Minibinder substitutions against the Salmonella enterica right origin-binding protein

This site on the right origin-binding protein posed a mixed chemical problem: aromatic and aliphatic side chains lay among charges of both signs, so a binder had to cover nonpolar surface while accommodating its polar neighbours. Every structure and binding outcome here came from computation, not measurement.

Target sequence: MINIFIWIDKHIEQKITVADIVKISGYSKRHLHNIFVQHSGKAVAEYIRLKKLQRASFFLKLTNLSVIEISERFNFDSPQTFSQVFKKYYAMTPMDYRKSTQWGKNIFFKDPSKKITSFMIL

Starting 64-residue minibinder: DPQQEFRVQQLKAFLLEEVGMDEEDAEDFGEEQQAIARRAEAEHRARRRSGGGKKKKKKKKKNN

The binder's first helix lay against target W103, and its second ran past target F58, F59 and L62 toward E69 and R73. Each round applied substitutions to the parent, meaning the best design so far.

Round 1. R7S+M21A+Q33R+E43D gave much lower predicted affinity, and the parent stayed. In the parent, binder R7 hydrogen-bonded to the backbone of target R98, and binder E43 paired with target R73. Binder M21 and Q33 touched target I116 and F58, respectively. Shorter side chains at 7 and 43 may have fallen out of reach, but the variant could not be placed reliably.

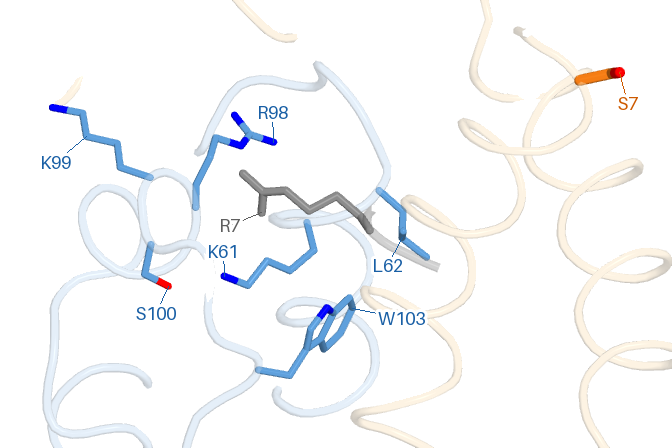
R7S laid onto the parent's pose near target K61, R98 and W103, with the old side chain gray, the new one orange and target residues blue. Throughout, dashed lines are the polar contacts of just the one model drawn; the description keeps to bonds found in a majority of the models.

Round 2. I36Y+A37H+H44R+K61E was predicted to be harmful and was dropped. On the second helix, Y36 hydrogen-bonded to target E13, H37 spread across target F58, F59, L62 and T63, and R44 formed a salt bridge with target E69. Binder E61 had no lasting contact. The binder shifted and lost its salt bridge to target R73, suggesting that the added bulk displaced the helix.

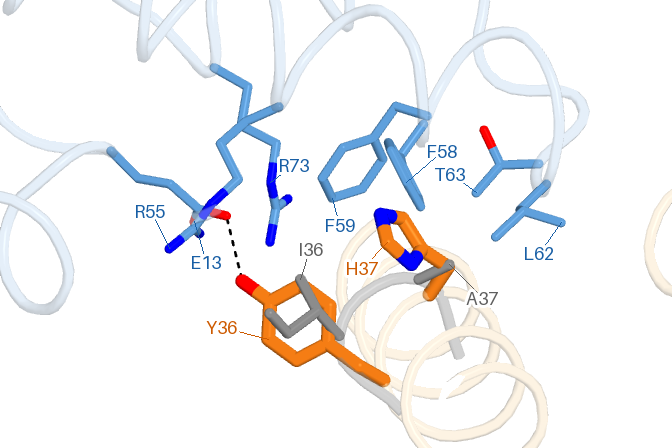
A37H and I36Y beside target E13, F58, F59 and L62.

Round 3. Q33E+A40V+E43L+K59N made a far poorer predicted binder and was discarded. No dependable pose emerged. Leucine could not replace the charge facing target R73, valine may have crowded target F59, and glutamate put a charge at a position that had rested on target F58.

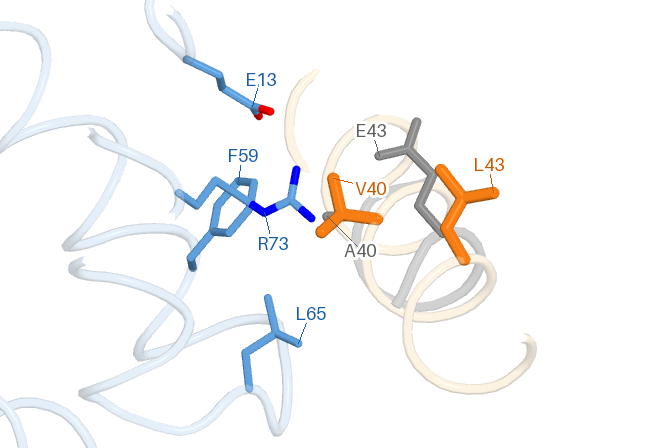
A40V and E43L near target F59, L65 and R73.

Round 4. With L11I+K61H, predicted binding was much weaker, so the parent remained. Binder L11 had rested on target W103, whereas the binder's loop residue K61 only grazed target N64. Isoleucine branches nearer the backbone and may have fitted the indole ring poorly, although the variant's placement was too uncertain to tell.

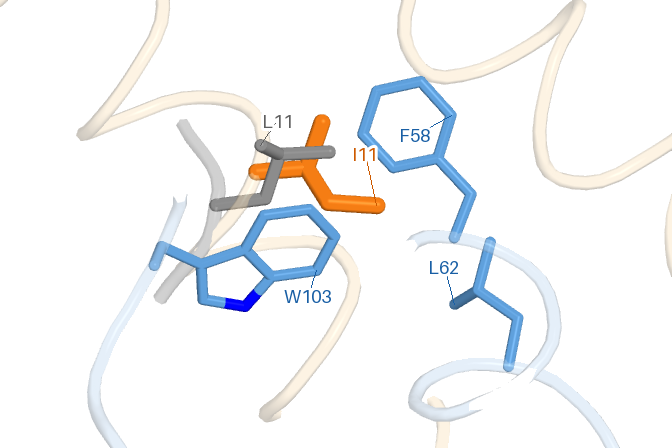
L11I with target F58, L62 and W103.

Round 5. M21S+Q33M+Q34I+K59R lowered predicted affinity and was not kept. Serine in the binder's loop gave up methionine's contact with target I116, one possible cost. Binder M33 lay against target R55 and F58 in a shifted pose, while binder I34 and R59 found no stable partner.

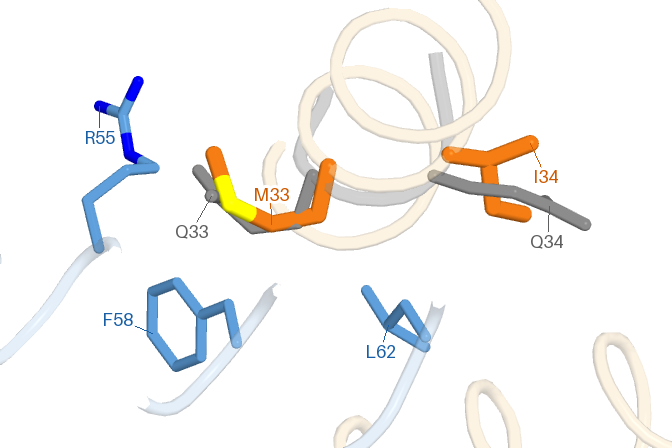
Q33M and Q34I near target R55, F58 and L62.

Round 6. Q4W+V19Q was predicted to be harmless but no better, leaving the parent in place. Binder position 4 exchanged a hydrogen bond to the backbone of target L62 for packing against target L62, T63 and N64, perhaps an even trade. The pose moved, and binder position 19 remained peripheral.

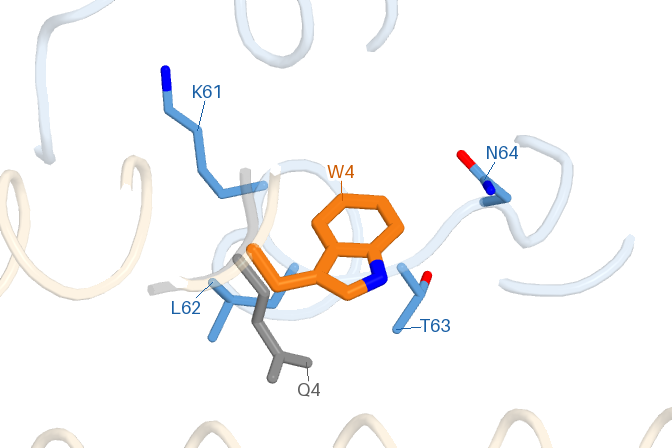
Q4W beside target L62, T63 and N64.

Round 7. Q10E+E41D raised predicted affinity and became the parent. On the first helix, Q10 had only brushed target T101 and W103; E10 lay against both and hydrogen-bonded to W103, whose indole NH is a natural partner for a carboxylate. Binder D41 preserved the contact with target T63 and the bond to the backbone of target N64. The new hydrogen bond plausibly helped, although the pose also shifted.

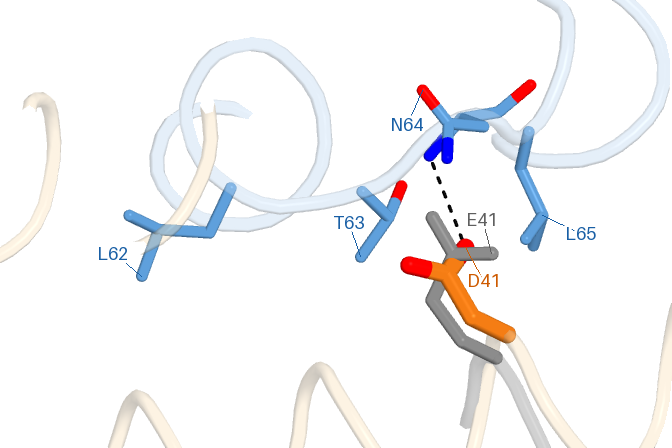
E41D beside target T63 and N64.

Round 8. I36L+H44S gave a better predicted binder and was carried forward. Binder L36 covered target F59 as isoleucine had, and binder S44 retained histidine's contact with target L65 and hydrogen bond to target E69. Binder A40 now also reached L65, so the smaller serine may have let the second helix settle closer.

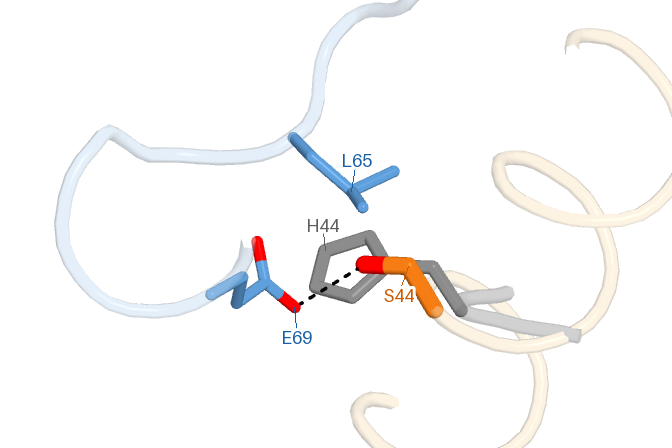
H44S with target L65 and E69.

Round 9. Predicted binding was weaker after L16V+L36Y+D41E+R48K, which was set aside. Binder Y36 again hydrogen-bonded to target E13, binder E41 and K48 kept their predecessors' contacts, and V16 stayed off the interface. However, binder A40 and S44 both lost target L65. As in round 2, tyrosine's extra bond may have come at the expense of the helix's fit.

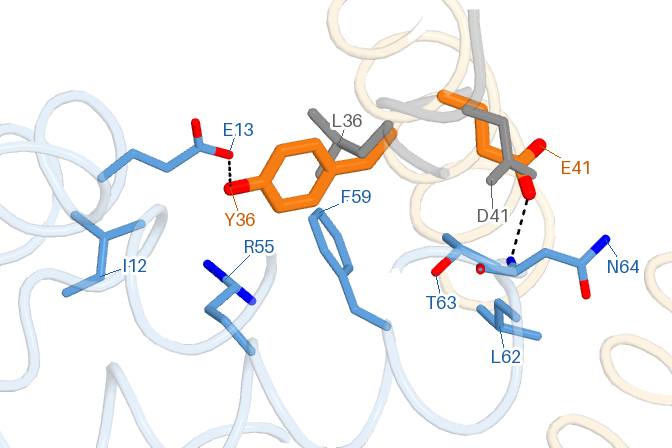
D41E and L36Y among target E13, F59, T63 and N64.

Round 10. A37I+E43R was predicted to be very harmful and was rejected. The variant had no trustworthy pose. Isoleucine may have been too large where alanine met target L62, and arginine would be expected to repel target R73, which glutamate had attracted.

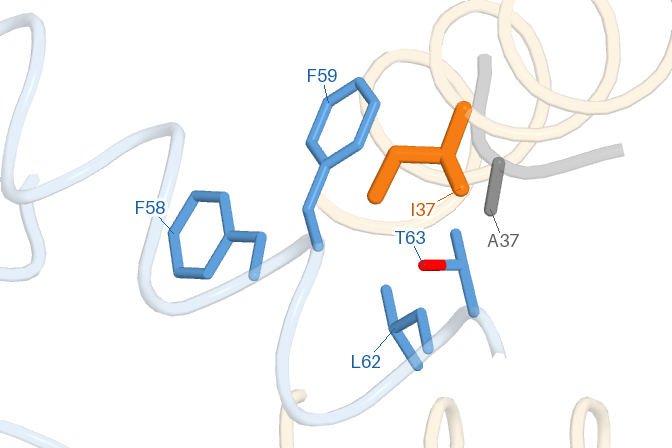
A37I near target F58, F59, L62 and T63.

Round 11. E10D+Q33L left predicted affinity much lower, and the parent stood. Binder D10, one methylene shorter, still touched target W103 but lost the hydrogen bond, and binder R7 traded a backbone bond at target S100 for one at target K61. Binder L33 kept the contact with target F58. These modest changes did not fully explain so large a drop.

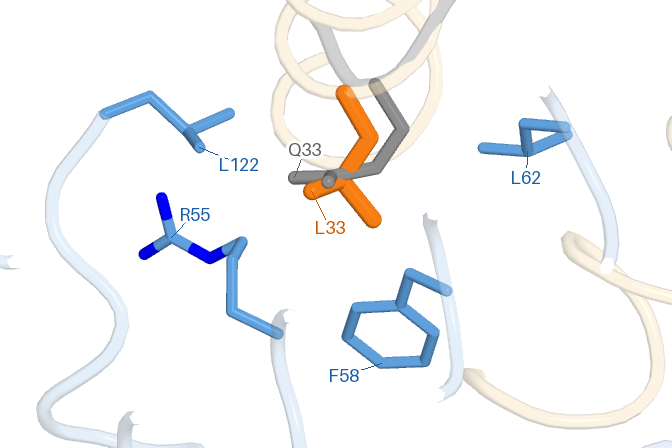
Q33L near target R55, F58 and L62.

Round 12. F14Y+F29E+E32R+R48K strengthened predicted binding and became the parent. Binder position 32, unengaged in the previous parent, gained a salt bridge to target D9 despite the nearby positive charge of target R55. Binder Y14 stayed on target W103 and exchanged target F108 for G104. Binder E29 gave up packing against target F58 and I116, and K48 lost the salt bridge to target E69. The new charge pair may have outweighed these losses, but it was not tested alone.

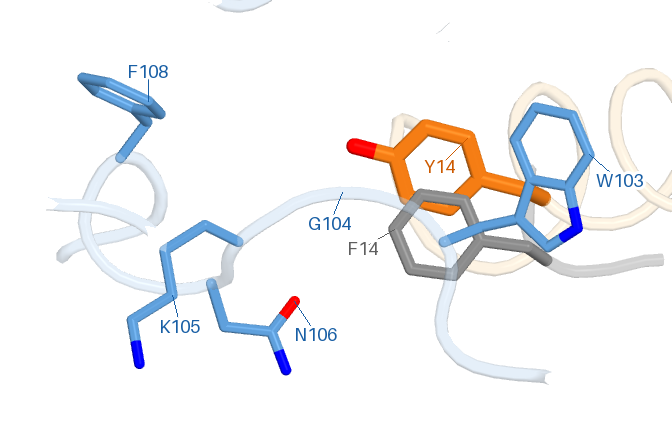
F14Y beside target W103, G104 and F108.

Round 13. E10Q+L36N produced a poorer predicted binder and was dropped. Binder Q10 kept the hydrogen bond to target W103. Binder N36 still touched target F59, but a small polar amide probably covered that ring less well than leucine. Binder R7 also lost its packing against target K61 and its bond to the backbone of target R98.

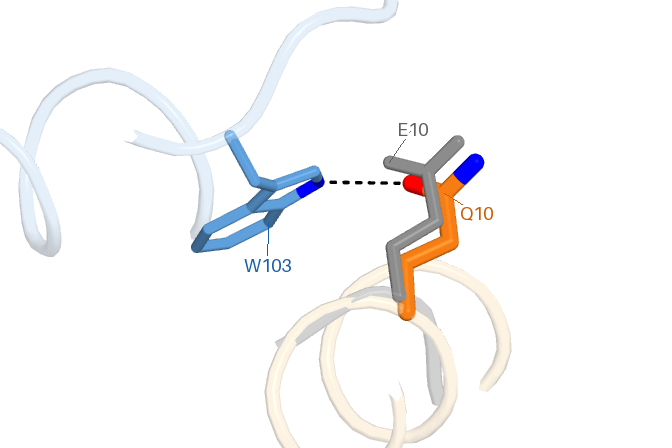
E10Q with target W103.

Round 14. For L11M+G20E+Q33V+A37Q, predicted affinity was far lower, and the parent was retained. Binder L11, Q33 and A37 had together covered target W103, F58 and L62, while G20 lay in a loop without lasting contact. Reshaping three packing positions may have spoiled the fit, but no reliable pose was available to confirm this.

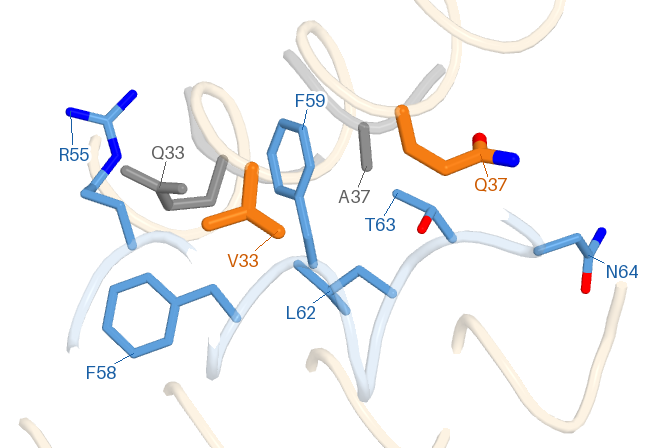
Q33V and A37Q laid onto the parent's pose near target F58, F59 and L62.

Round 15. Q4T+E18D+A35S+S50A left predicted binding essentially unchanged and was not adopted. Binder T4 lost the hydrogen bond to the backbone of target L62, suggesting, with round 6, that this bond was dispensable. The other three positions had no persistent target contact before or after.

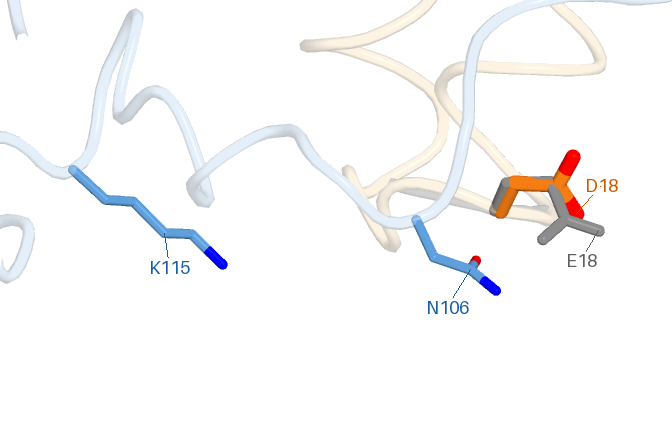
E18D with target N106 and K115.

Round 16. E10A+E17D was predicted to be harmful, so the parent stayed. Binder A10 still touched target W103, but its methyl group could not accept a hydrogen bond. Binder R7 again lost target K61 and R98. Since binder position 17 remained off the interface, the loss of glutamate at 10 was the likelier cause.

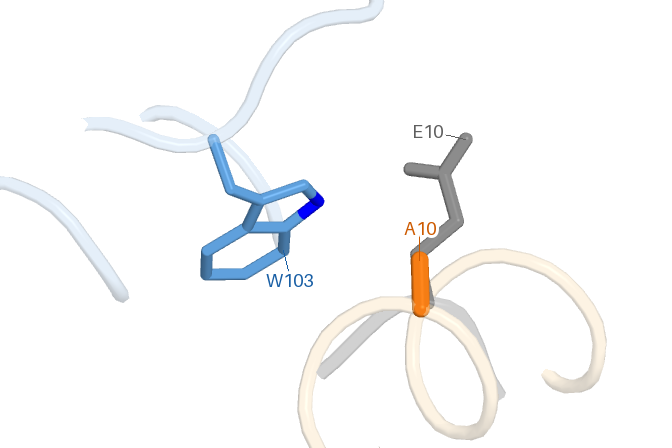
E10A with target W103.

The best design came from round 12 and was a far better predicted binder than the start, with a confidently modelled interface. It carried Q10E+F14Y+F29E+E32R+I36L+E41D+H44S+R48K.

Final sequence: DPQQEFRVQELKAYLLEEVGMDEEDAEDEGERQQALARRADAESRARKRSGGGKKKKKKKKKNN

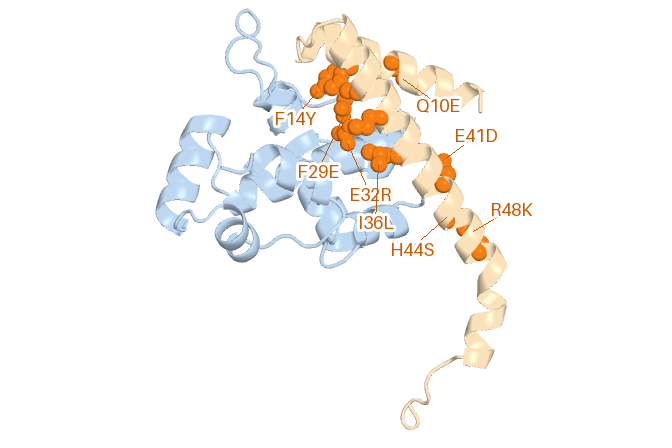
The final complex, with the target pale blue, the binder pale orange and side chains that differ from the start as orange spheres.

On the binder's first helix, the predictions favored surrounding target W103: glutamate at 10 to accept a hydrogen bond, leucine at 11, an aromatic ring at 14, and arginine at 7 reaching the nearby target backbone. Binder position 4 tolerated both larger and smaller side chains.

On the second helix, they favored a close fit over target F58, F59, L62 and L65, using glutamine at 33, an aliphatic residue such as leucine at 36, and alanines at 37 and 40. Polar partners bordered this patch: binder R32 with target D9, binder D41 with the backbone of target N64, binder E43 with target R73, and binder S44 with target E69.

Because substitutions always came in groups, each preference remained an inference. The predictions argued against enlarging binder position 37, placing tyrosine or asparagine at 36, shortening the side chain at 10, and replacing binder L11, Q33 or E43.